Redesigning a nanobody against a Saprospiraceae protein

The target is the cyclo-malto-dextrinase C-terminal domain-containing protein from a Saprospiraceae bacterium.

Target sequence, possibly a single domain: MTQFLPTDGVYAYARFDASGTVLVFMNVNDKPVSFDTKRFAERMTGFTKAKNVETDAVINDLSKISLEKHQTLVLELIR

Starting nanobody, numbered sequentially: QVQLVESGGGLVQAGGSLRLSCGASGTTSPIDVMGWYRQASGKQRELVASIFLNGLEAYADSVKGRFTISRDNAKNTVYLQMNSLKPEDTAVYYCKALQIIRVRRYDYWGQGTQVTVSS

Predicted structure:
């Protein structure tokens, strides 16, 4: 498990094993937030896409993430 | 499966306090996020507060400074201390748990506990 320092009201961590890598984002602000993903590169390098595990939607651009207020986003990283 | 049991709801006068508890059972894996939502009659369910494994807390702006969420990992229990209660806090309060096992997300809800704040 890798934790990233909370920044701008966004908490993030990664969980991983032999079956895959999951990246979790939590917007603790009572408002929407958008941010680039540069500071998460330690666990995102080598992946090009992600799947939202709640909705099964595929995200093809991992450079920027947007969250609704209090949203917890769980992404399965895909090569 | 995870089961959530809430307690501590009730009737209280405005300005009073209540403490809600929610115990989680049925799992040996960590629960990533625990929290409280509320639903007033005729309204959508809204987040009140959440707490992560690392202790990070999130609050709705309407309850900041009045409500405090806490977590006892040994008991797998989450608490909501509600101070300076107002009539607009009247709602059914639901415990919520989010658990991530491998690459799967699981969301669990309690049955709810009524909080009524009289003026």

All structures and binding effects described here are computed, and none has been measured.

1. What does A58V do in the binder's CDR2 loop? Result: The calculation disfavors it. A58 rests against the target's V28, and with valine no reliable binding pose emerges. A branched side chain may fit poorly here.

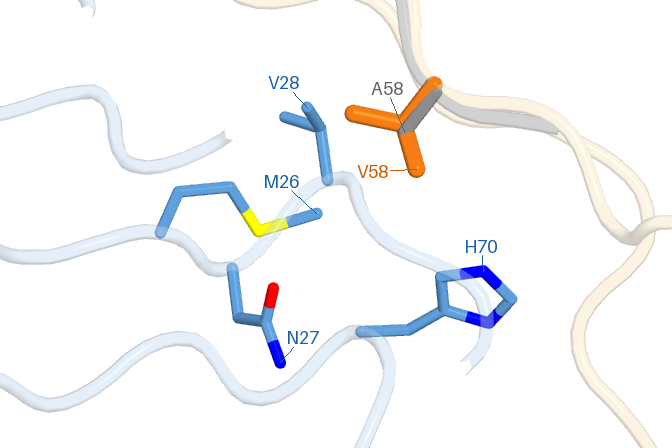
A58V overlaid on the earlier pose, with the old side chain gray, the new one orange and target M26, N27, V28 and H70 blue. The close-ups each come from a single predicted structure, whose polar contacts are dashed; some don't hold up in repeat predictions, and the text doesn't count them.

2. How does F52W + L56F + E57D + I100Q fare? Result: It comes out far behind in the prediction. Originally, F52 and L56 cover target Y11, Y13, M26 and V28, E57 grazes V28, and I100 meets target V24, V74 and R15. The variant cannot be placed with confidence, and no single substitution can be blamed.

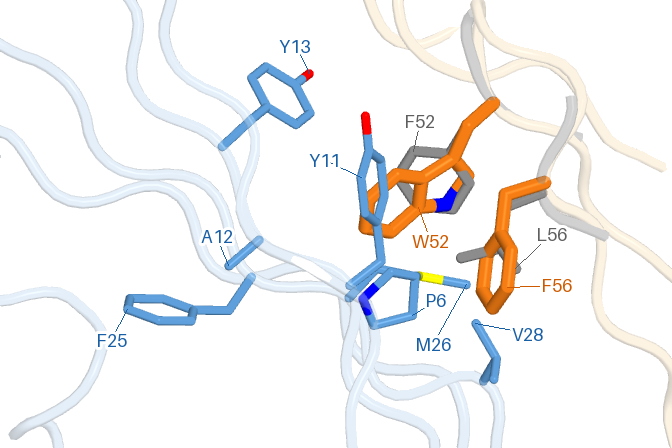
F52W + L56F overlaid on the earlier pose, near target Y11, Y13, M26 and V28.

3. What about R105N in CDR3? Result: It is predicted to diminish binding. R105 forms a salt bridge with target E54, lies against V53 and V74, and hydrogen-bonds to the T72 backbone. Short, neutral asparagine probably cannot span these partners, and the pose becomes uncertain.

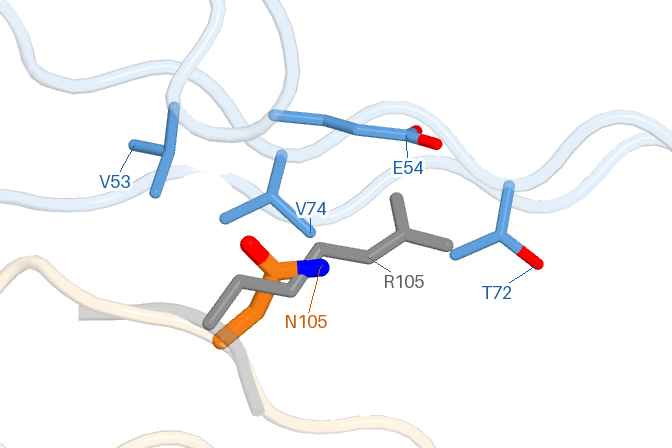
R105N beside target V53, E54, T72 and V74.

4. What happens with R105K? Result: Lysine is also disfavored by the calculation, with no dependable pose. It retains the positive charge, which suggests that arginine's broad, hydrogen-bonding tip matters too.

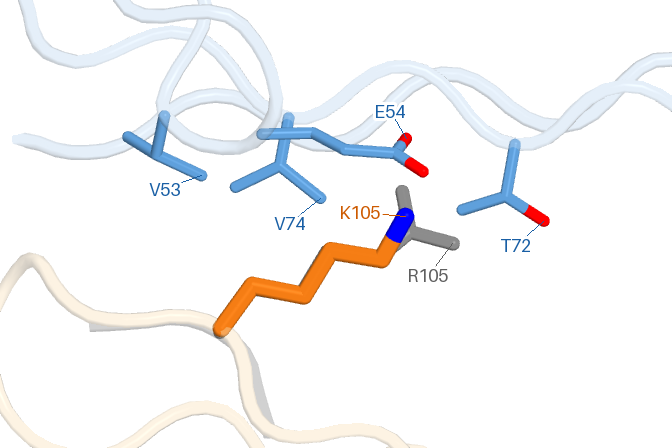
R105K beside target V53, E54, T72 and V74.

5. How does F52N affect CDR2? Result: The prediction is essentially unchanged, so F52 stays. Asparagine keeps contact with target Y11 and M26 but loses Y13, and binder N54 stops leaning on Y11. Binder V33 now reaches M26, perhaps compensating.

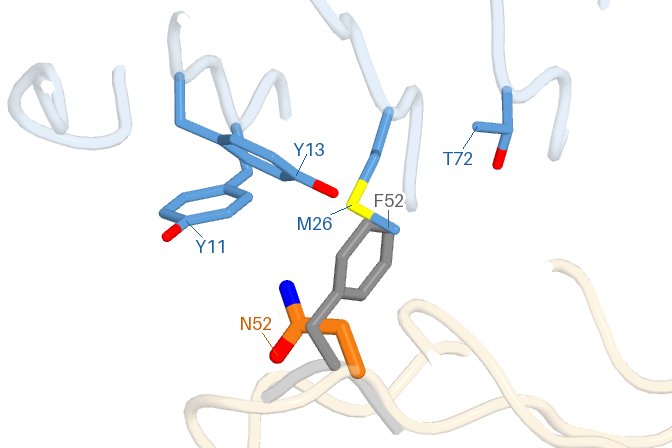
F52N with target Y11, Y13, M26 and T72.

6. What does R105H do? Result: It falls behind in the prediction, without a trustworthy pose. Histidine is shorter than arginine and mostly uncharged, so it probably cannot replace the links to target E54 and T72.

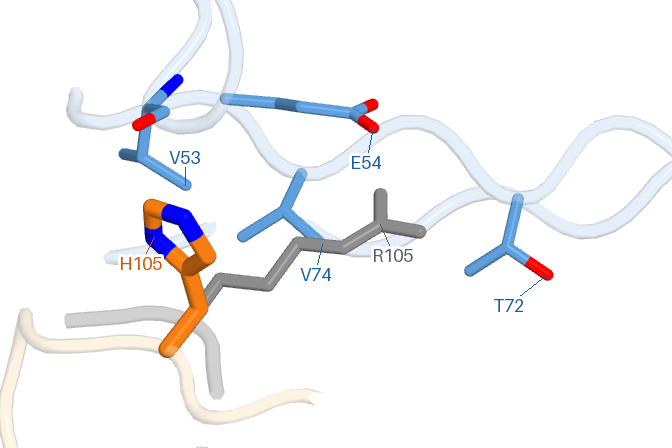
R105H overlaid on the earlier pose, near target V53, E54, T72 and V74.

7. How does F52Y fare? Result: It is predicted to boost binding and becomes the best design so far. The ring keeps target Y11 and M26 while trading Y13 for V28. Binder V33 and L56 pick up target M26 and P6, respectively. That added packing may outweigh losing N54's hydrogen bond to target Y11 and R105's contact with target V74.

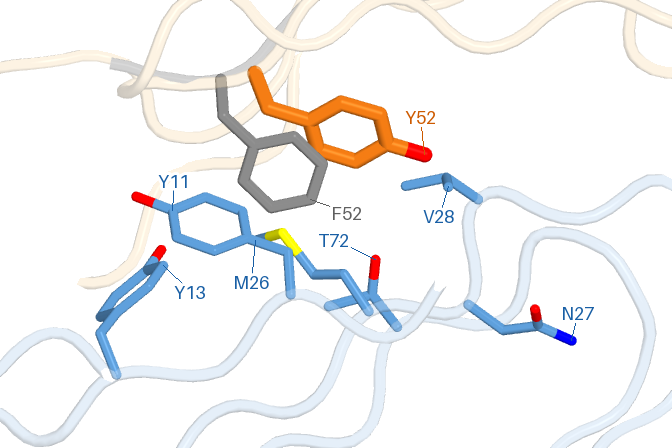
F52Y among target Y11, Y13, M26 and V28.

8. What follows from Y52F + N54D + A58P + Y59F? Result: The calculation favors the set, which is carried forward. The pose shifts, and the restored F52 regains target Y13. Position 54 leaves target Y11 for M1 and Y13, adding a backbone hydrogen bond to Q3. Position 58 moves from target V28 to Y11 and M26, while 59 stays peripheral. Binder L47 gains target M26 and V28, and binder D61 loses both a backbone hydrogen bond and a like-charge encounter with target D30. Better packing and less repulsion could both contribute, but no substitution can take individual credit.

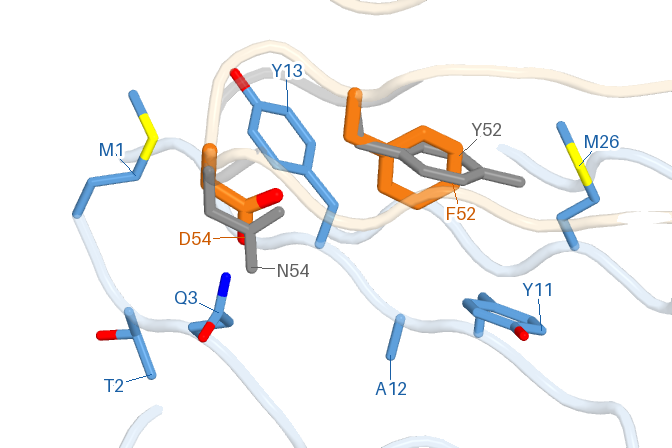
Y52F + N54D near target M1, Q3, Y11, Y13 and M26, with the old binder overlaid on the new pose.

9. What does L56Q change? Result: It comes out ahead in the prediction and becomes the best design so far. Leucine touches target Q3 and Y11, whereas glutamine keeps Y11 and hydrogen-bonds to the A12 backbone. Its amide appears to supply a polar link that leucine's side chain cannot.

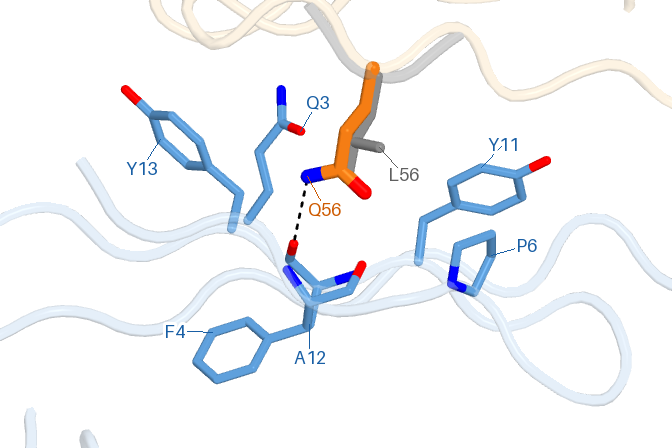
L56Q beside target Q3, Y11 and A12.

10. How does D54G fare? Result: It is predicted to diminish binding. Glycine makes a backbone hydrogen bond to target Q3 but gives up packing against M1 and Y13. Binder Q56 also switches its hydrogen bond from target A12 to F4. The new contacts apparently do not repay those lost.

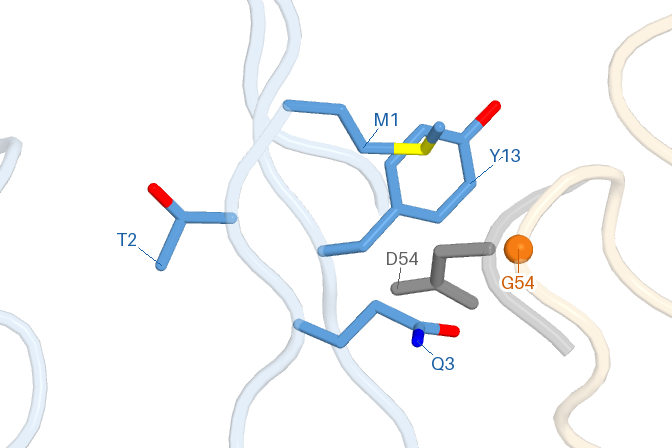
D54G near target M1, T2, Q3 and Y13.

11. What about S29L in CDR1? Result: It draws level in the prediction and is not kept. Neither side chain holds a consistent contact with the target, which probably explains the indifference.

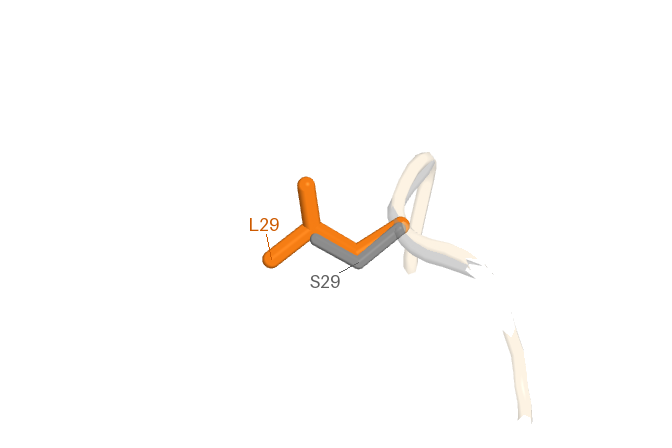
S29L, with no target residue close enough to draw.

12. What does V103L do in CDR3? Result: Predicted binding is about the same, and valine stays. Both side chains touch target S19, G20 and E76. Leucine loses target V22 while binder I100 gains target V74, plausibly an even exchange.

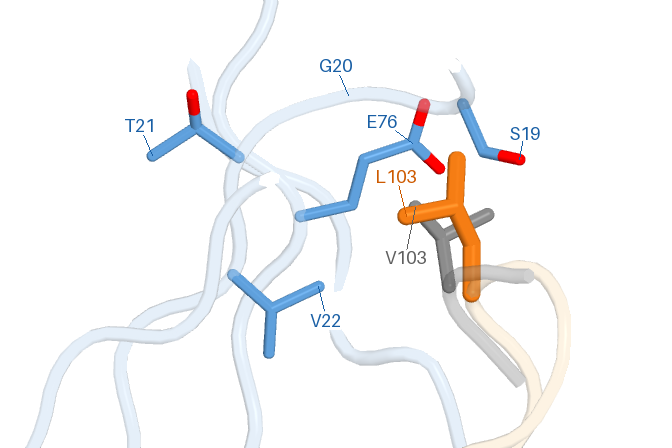
V103L beside target S19, G20, V22 and E76.

13. How does P30R fare? Result: The calculation shows no clear preference, so proline remains. Neither residue engages the target steadily, and the added charge seems to find no lasting partner.

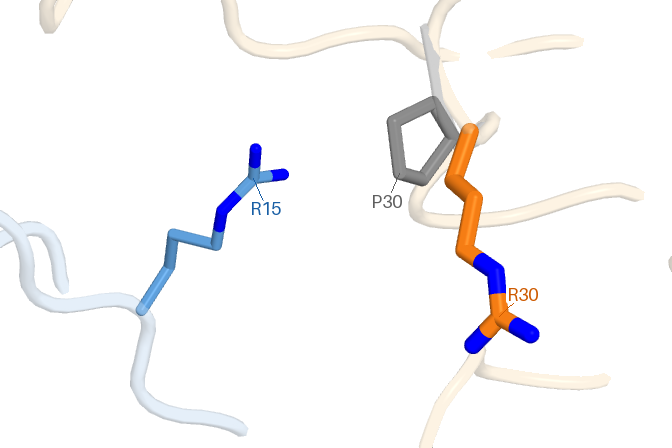
P30R with target R15.

14. What happens with E57D alone? Result: The calculation strongly disfavors it. Glutamate only grazes target Y11, and aspartate has no stable contact, so direct interactions do not explain the size of the drop. Binder L53 and D54 lose target Y13, and L47 loses its backbone hydrogen bond to target H70, suggesting an indirect effect on how CDR2 sits.

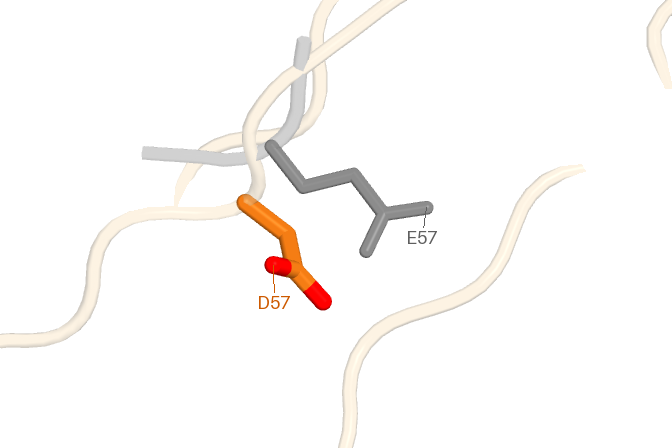
E57D, with no target residue within drawing range.

15. What does L98E do in CDR3? Result: It is predicted to diminish binding sharply, and no reliable pose is found. L98 sits against target T72 and V74, where burying a negative charge would probably be costly.

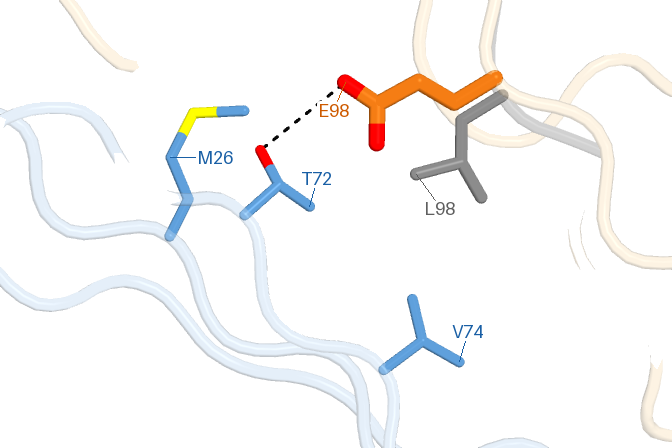
L98E near target M26, T72 and V74.

16. And L98S? Result: This variant also lands far behind in the prediction, with its placement unresolved. Serine is neutral, so charge alone cannot explain both outcomes. Losing leucine's hydrophobic cover over target T72 and V74 is the likelier common cause.

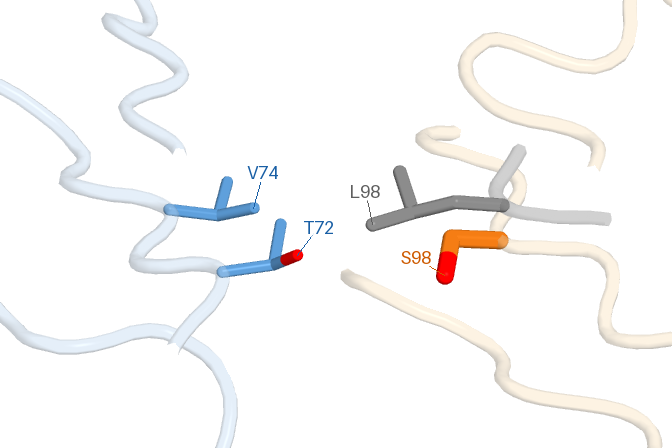
L98S beside target T72 and V74.

17. How does P58G fare? Result: It is disfavored by the calculation. Proline nestles against target Y11 and M26, while glycine merely brushes Y11 and V28. Binder E57 gains a backbone hydrogen bond to Y11, but binder D61 again approaches the like-charged target D30. Lost packing, extra flexibility and repulsion may all contribute.

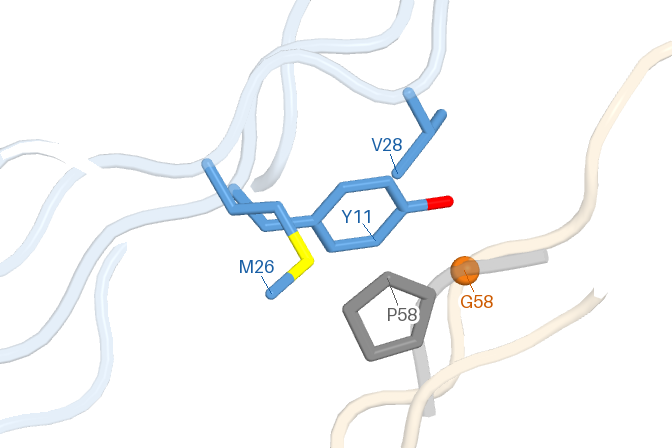
P58G with target Y11, M26 and V28.

18. What about S50I in CDR2? Result: It comes out far behind in the prediction. Both residues touch target M26, but L47's backbone hydrogen bond to target H70 disappears, as do the contacts of L53 and D54 with target Y13. The bulkier side chain may prop the surfaces apart.

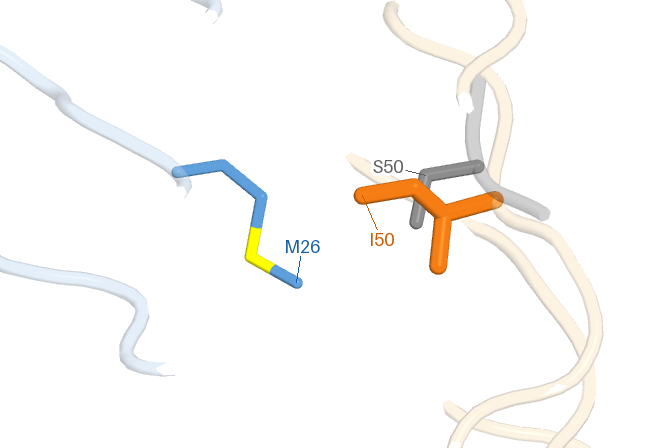
S50I beside target M26.

19. What does D32E do in CDR1? Result: It is predicted to diminish binding. Glutamate preserves the salt bridge to target R15 and still rests against Y13, but loses the hydrogen bond to that tyrosine. Its extra length probably misaligns the carboxylate.

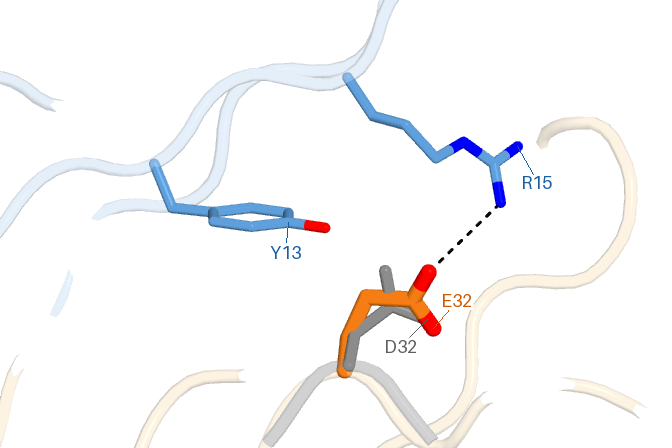
D32E beside target Y13 and R15.

The best design overall is variant 9, which carries N54D + L56Q + A58P + Y59F. It comes out far ahead of the start in the prediction, and its interface is modelled with moderate confidence.

Final sequence: QVQLVESGGGLVQAGGSLRLSCGASGTTSPIDVMGWYRQASGKQRELVASIFLDGQEPFADSVKGRFTISRDNAKNTVYLQMNSLKPEDTAVYYCKALQIIRVRRYDYWGQGTQVTVSS

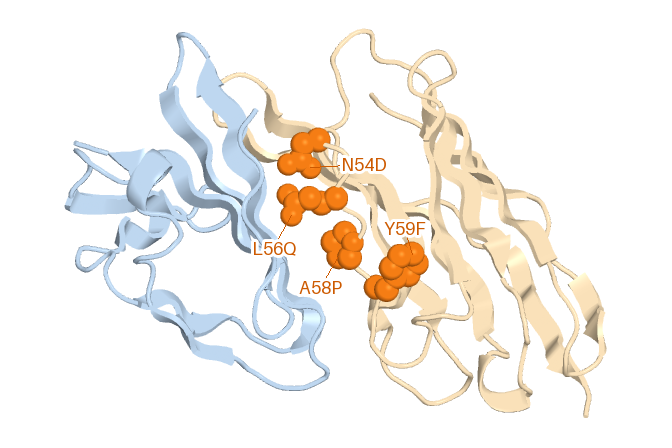
The final complex, with the target pale blue, the binder pale orange and side chains that differ from the start as orange spheres.

What does this target want from a binder? The predictions favor close coverage of its Y11, Y13, M26 and V28 patch, supplied by binder L47, F52, L53 and P58. Around these, they prefer small serine to isoleucine at 50, aspartate to glycine at 54, and a hydrogen-bonding glutamine to leucine at 56. Position 52 has some latitude: in the starting design, tyrosine comes out ahead and asparagine draws level.

Elsewhere, the predictions favor hydrophobic L98 over target T72 and V74, along with charged residues of the right shape: D32 for target Y13 and R15, and R105 for target E54. Binder positions 29, 30 and 103 tolerate the substitutions tried, with no clear gain.

The calculations argue against polar residues at 98, extra bulk at 50, and glycine at 54 or 58. They also caution against assuming that a similar residue is safe, since R105K, D32E and E57D all preserve charge yet are predicted to diminish binding.